Researcher: The target is a DUF4440 domain-containing protein from Gammaproteobacteria: MVSHTSKLCLQEAVNAASLQWQDAFNDGDARACAALYEEDAIMHAIPFGIYCGRETIQSFWQQLIKDGFSDITYLNTNIKVINEQQAVLTANWIMNKASGVIHKEMWVKQDDGSVKLSEDHFEAV

The starting nanobody, numbered sequentially along its chain: QVQLQESGGGLVQAGGSLRLSCAASGSLSSNDIVGWYRQAPGKQREFVAISDELRNVYAGSVKGRFTISRDNAKNTVYLQMNSLEPEDTAVYYCNVQKGLKLYWGQGTQVTVSA

Modelled complex:
């Protein structure tokens, strides 16, 4: 059982990291977006495909930014702590010309205390 | 399961107006994200308008001519289409995001003649 204090700390870290990702995307900084993923992270991007590894994920975000996607905001965000190292985020999102759902963002605590994504599963409408 | 039914489509001359309605079988709440999409023959479905409680977002080709709105008391989403052009001809689909679930209507045909 994860302690109440540990849950709150992990939830706060995940919320901060999620906002950092949103800020990076909205700044057009695909490298900063990718830095929030683990080296071997897997991204299921419906309907686009499956992207494995930080470098491939960076390329996906770079192409999306090049195609003019911007101004993402997460809505109705829910962060569920699974254990002392892992939390799952779900949300809706809206951009300048798309919207969709976050089915699962698996955020994992790193040795340095930061959190990074091991899995990102989202669907564009 | 929420069911969505669009209405208000039809044939209209260029420069005319139509108002599309989308009736939801269940409650719409302020947390729901609503939208309109369209698909012309042989083309991919494209974004038209999206609304949440904070903002409305429009495709560039319709900005200033189309207005999305909703009436949560009537569980209905609207698309007011003014200054219609032949290139607006398409099947128009209503979409509702309720939590992580995506709901689509059956579509309503809009045909704009020159």
């Amino acid at each position: 059982m994860v302690s109440h204090t540990s849950k709150l700390c992990l939830q706060e870290a995940v919320n901060a990291a999620s906002l950092q990702w949103q800020d990076a995307f909205n700044d057009g900084d695909a490298r900063a977006c990718a830095a929030l993923y683990e080296e071997d992270a897997i991204m299921h991007a419906i309907p686009f495909g499956i992207y494995c590894g930080r470098e491939t994920i960076q390329s996906f975000w770079q192409q999306l930014i090049k195609d003019g996607f911007s101004d993402i905001t997460y809505l109705n965000t829910n962060i569920k702590v699974i254990n002392e190292q892992q939390a799952v985020l779900t949300a809706n999102w809206i951009m300048n010309k798309a919207s969709g759902v976050i089915h699962k963002e698996m955020w994992v605590k790193q040795d340095d205390g930061s959190v990074k994504l091991s899995e990102d599963h989202f669907e564009a409408v | 399961q929420v069911q969505l039914q669009e209405s208000g489509g039809g044939l209209v001359q260029a420069g005319g107006s139509l108002r599309l309605s989308c009736a939801a079988s269940g409650s719409l709440s302020s947390n729901d994200i609503v939208g309109w999409y369209r698909q012309a023959p042989g083309k991919q479905r494209e974004f038209v308008a999206i609304s949440d409680e904070l903002r409305n977002v429009y495709a560039g080709s319709v900005k200033g001519r189309f207005t999305i709105s909703r009436d949560n008391a009537k569980n209905t989403v609207y698309l007011q289409m003014n200054s219609l052009e032949p290139e607006d001809t398409a099947v128009y689909y209503c979409n509702v995001q309720k939590g992580l679930k995506l709901y689509w209507g059956q579509g309503t045909q809009v045909t704009v003649s020159a």

Modeller: All structures and binding changes here are computed predictions, not lab measurements.

Researcher: The binder's L100, in CDR3, rests against target T90. How would L100→M change the interaction?

Modeller: It is predicted to weaken it greatly, leaving no reliable binding arrangement. This spot may need leucine's branched shape more than a flexible hydrophobic chain.

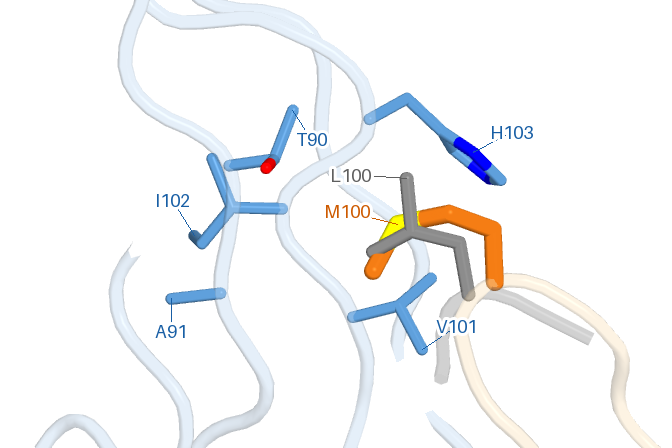
L100→M near target T90, V101 and H103, with the old side chain gray, the new one orange and target residues blue. Each close-up shows one of several predicted models, with close polar atoms joined by dashes; a bond that most other predictions lack is treated as absent in the text.

Researcher: The binder's N56, in CDR2, has no lasting contact with the target. Is N56→S tolerated without loss of affinity?

Modeller: Yes, and predicted affinity even improves greatly, making this the best design so far. Serine makes no lasting contact either, so the contacts don't explain the gain.

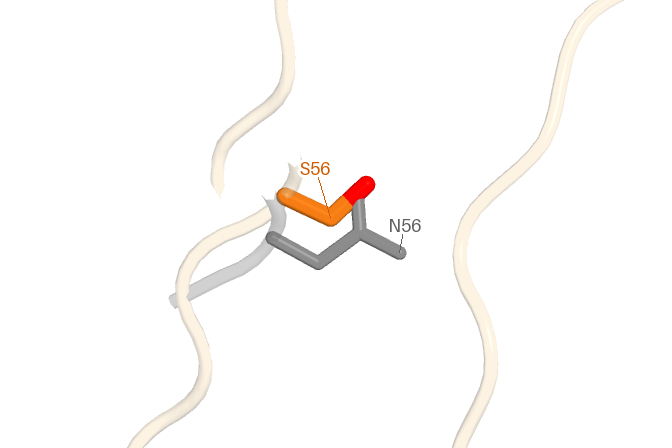
N56→S, with no target residue close enough to draw.

Researcher: With S56 kept, the binder's G99 in CDR3 hydrogen-bonds through its backbone to target N92. Briefly: G99→D and binding?

Modeller: It badly impairs predicted binding. The backbone bond disappears and aspartate finds no steady partner. Its charge may be costly to hold against the target's strands.

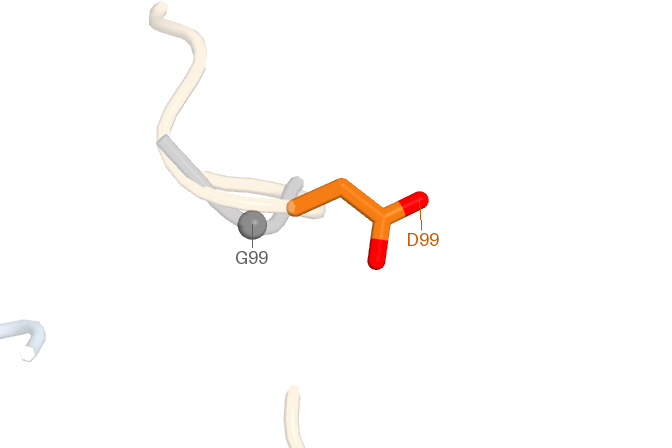
G99→D, with no target residue close enough to draw.

Researcher: Compare G99→F, at that same contact with N92, with the best design so far. Which binds more tightly?

Modeller: The glycine design, in the predictions. Phenylalanine keeps the backbone bond, and binder I33 gains contact with target L75, so lost contacts don't explain it. The rigid ring may suit the loop poorly.

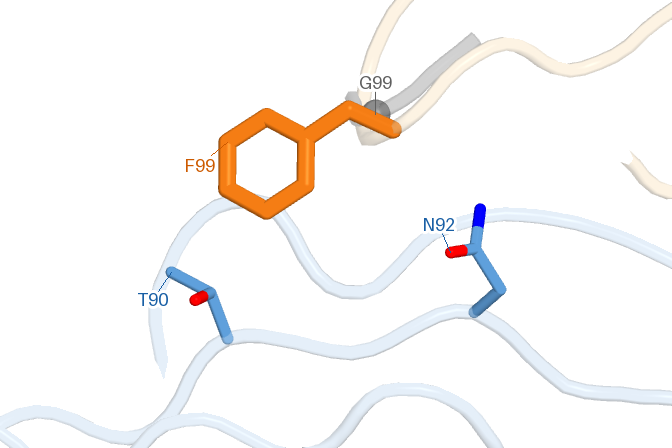
G99→F beside target T90 and N92.

Researcher: Back at the binder's L100, against target T90, which direction does affinity move with L100→K?

Modeller: Sharply downward, as modelled. Lysine still reaches T90, but probably replaces leucine's compact hydrophobic surface poorly and brings a charge that prefers water.

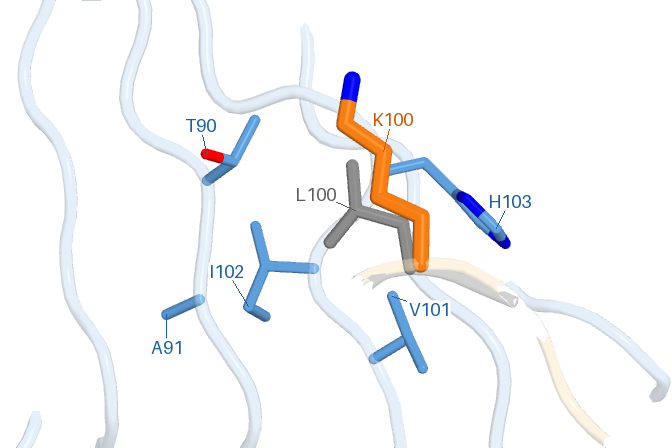
L100→K near target T90, V101 and H103.

Researcher: How would L100→R, at the same T90 contact, change the interaction?

Modeller: It is expected to weaken it greatly, although arginine touches both T90 and target H103. Since neutral methionine also fares badly, shape probably matters as well as charge.

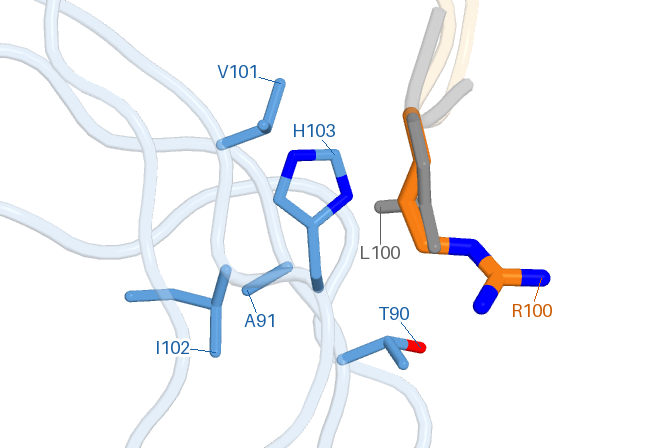
L100→R near target T90, V101 and H103.

Researcher: The binder's L102, in CDR3, lies against target V101, E123 and V125. Is L102→R tolerated?

Modeller: No, predicted affinity falls steeply, and the complex has no dependable arrangement. Arginine could in principle pair with E123, but the flanking valines probably call for a nonpolar partner.

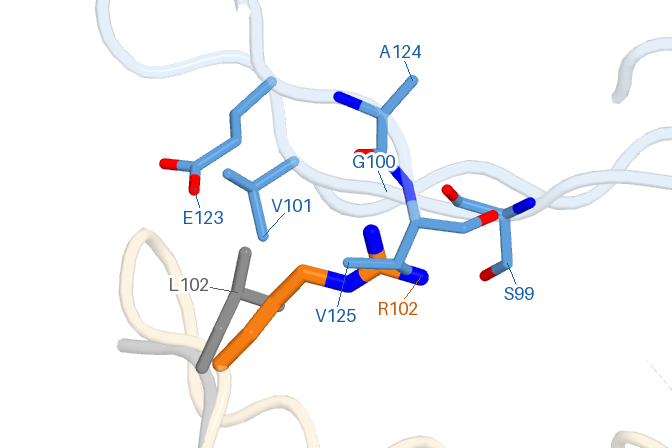
L102→R laid onto the earlier design's pose, near target V101, E123 and V125.

Researcher: The binder's Q97, in CDR3, hydrogen-bonds to target N92 and S99 and touches G100. Briefly: Q97→P and binding?

Modeller: It severely impairs modelled binding. Proline only grazes target N92 and V101, and binder N31 no longer nestles against target N76. The ring may fill the site poorly and distort the CDR3 backbone.

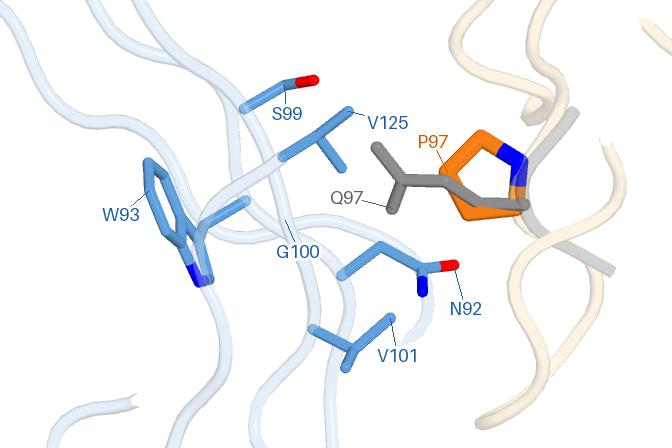
Q97→P near target N92, S99, G100 and V101.

Researcher: The binder's N95, at the base of CDR3, just brushes target V125. Which binds more tightly, N95→F or the best design so far?

Modeller: The best design so far, by a wide predicted margin. The candidate has no convincing docked position, perhaps because there is too little room for an aromatic ring.

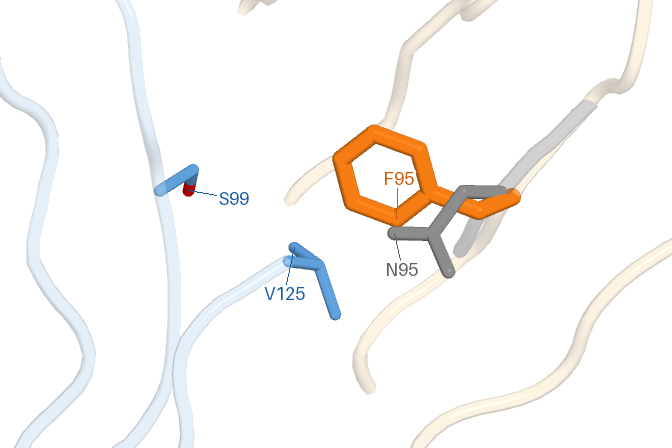
N95→F laid onto the earlier design's pose, near target S99 and V125.

Researcher: Returning to the binder's Q97 and its bonds to target N92 and S99, which way does affinity move with Q97→I?

Modeller: Upward in the predictions, so this becomes the best design so far. Isoleucine gives up those bonds and sits against target S99 and G100. Binder I33 shifts from target N92 and I94 to L75, and binder R55 gains bonds to the target backbone. A branched nonpolar side chain may fit well where glycine leaves the strand surface exposed.

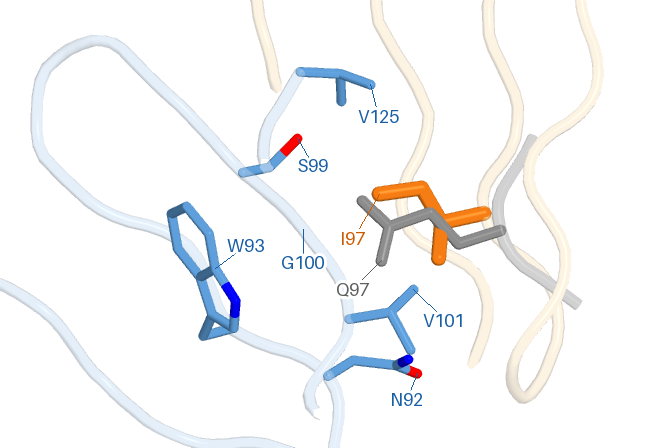
Q97→I near target N92, S99 and G100.

Researcher: We now carry S56 and I97. The binder's I33, in CDR1, touches target L75. How would I33→F change the interaction?

Modeller: It would weaken it greatly, by prediction. The ring reaches target L75, N92, W93, I94 and S99, but binder D52 loses target I94, and binder L100 and L102 lose target V101. The extra bulk may wedge the surfaces apart.

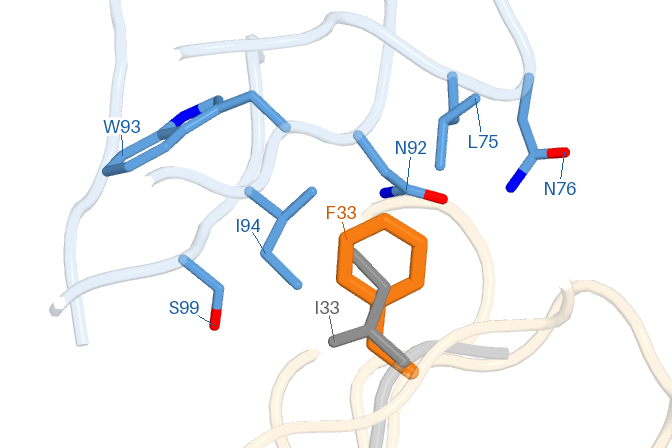
I33→F near target L75, N92, W93, I94 and S99.

Researcher: The binder's R55, in CDR2, hydrogen-bonds to the backbone of target D71 and I94. Is R55→N tolerated?

Modeller: No, predicted affinity drops. Asparagine makes no persistent contact, probably because it is too short to reach the carbonyls that arginine can donate hydrogen bonds to.

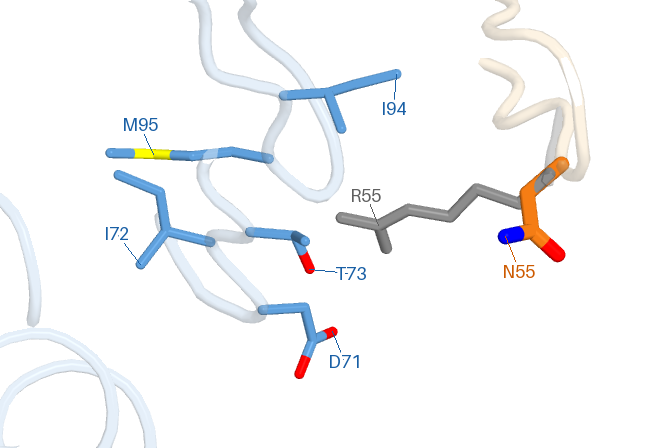
R55→N near target D71 and I94.

Researcher: Consider the binder's L102 again, against target V101, E123 and V125. Briefly: L102→I and binding?

Modeller: It improves computed binding, giving a new best design so far. Isoleucine touches the same residues, so the contacts alone don't explain it. Branching nearer the backbone may fit the valines better while keeping the site nonpolar.

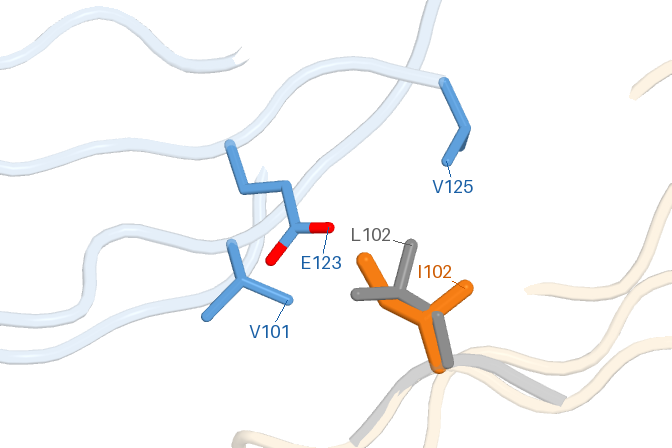
L102→I beside target V101, E123 and V125.

Researcher: With I102 added, the binder's I97 lies against target S99 and G100. Which binds more tightly, the reversion I97→Q or the best design so far?

Modeller: The isoleucine design is predicted to bind far more tightly. Glutamine recovers its bonds to target N92 and S99, and binder Y37 bonds to S99 too. However, binder I33 leaves target L75, and binder R55 loses target D71. The polar bonds may not repay the cost of shedding water and shifting other contacts.

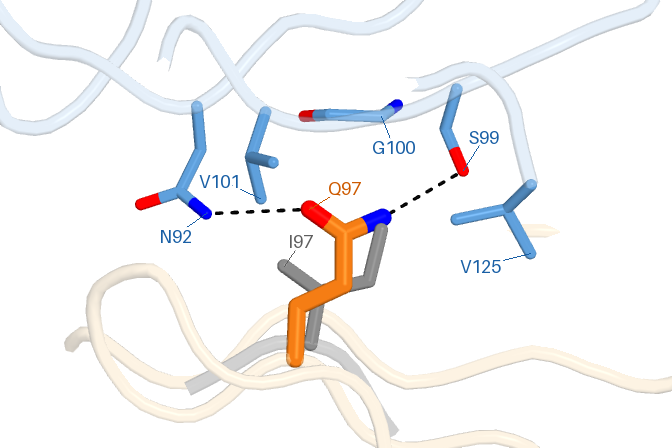
I97→Q near target N92, S99, G100 and V125.

Researcher: The binder's G99 still bonds through its backbone to target N92. Which direction does affinity move with G99→Q?

Modeller: It stays about level in the predictions, and glycine is kept. The backbone bond survives. A flexible, neutral side chain seems acceptable here, though aspartate and phenylalanine were assessed in an earlier design.

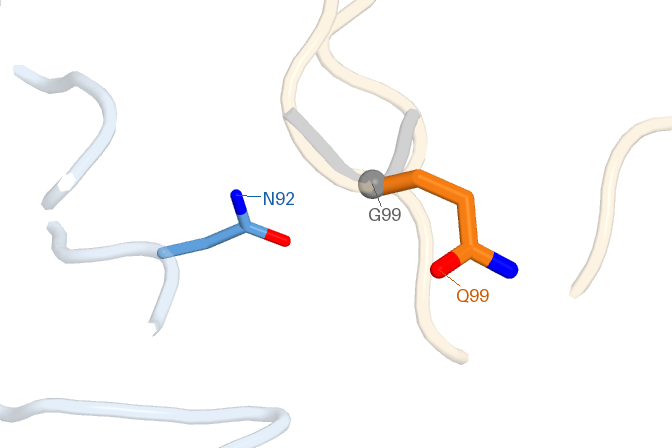
G99→Q beside target N92.

Researcher: The binder's V57, in CDR2, touches target N96. How would V57→Y change the interaction?

Modeller: Predicted binding is about unchanged, so valine stays. Tyrosine spreads over target I94, M95 and N96, but binder R55 trades its backbone bonds for simple contact with target T73 and I94. The gains and losses may cancel.

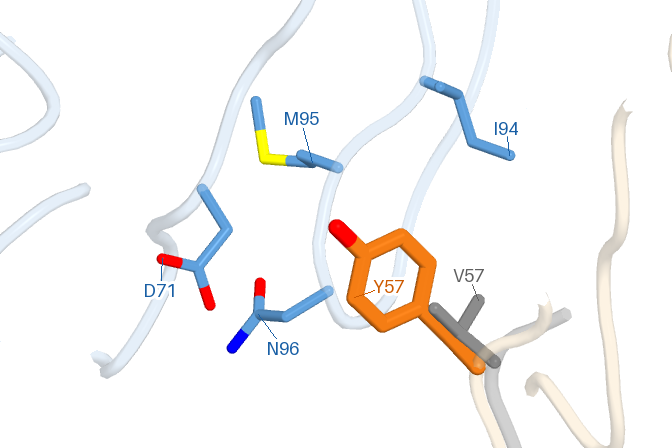
V57→Y near target D71, I94, M95 and N96.

Researcher: Which design is best overall?

Modeller: The one carrying N56→S/Q97→I/L102→I, predicted to bind far better than the start, with a confidently modelled interface: QVQLQESGGGLVQAGGSLRLSCAASGSLSSNDIVGWYRQAPGKQREFVAISDELRSVYAGSVKGRFTISRDNAKNTVYLQMNSLEPEDTAVYYCNVIKGLKIYWGQGTQVTVSA

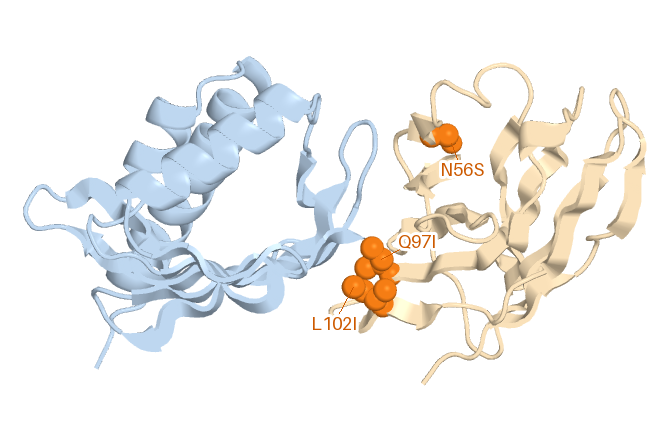
The final complex, with the target pale blue, the binder pale orange and the side chains that differ from the start as orange spheres.

Researcher: What does this target want from a binder?

Modeller: The predictions favor branched hydrophobic CDR3 side chains against its strands: I97 on target S99 and G100, L100 on target T90 and V101, and I102 on target V101, E123 and V125. Binder position 99 does best with glycine or glutamine, its backbone bonded to target N92. They also favor isoleucine at binder 33 against target L75, arginine at 55 reaching the backbone of target D71 and I94, and serine at 56, for reasons that remain unclear.

The binder's N31 on target N76, F47 on target K97, I50 and D52 around target I94, and Y37 and W104 on target V125 complete the interface, though no candidate varies them.

Within the binder, the predictions argue against positive charge at 100 or 102, methionine at 100, aspartate at 99, proline or glutamine at 97, asparagine at 55, and phenylalanine at 33, 95 or 99. Extra contacts or hydrogen bonds do not by themselves improve predicted binding, especially when they displace existing ones.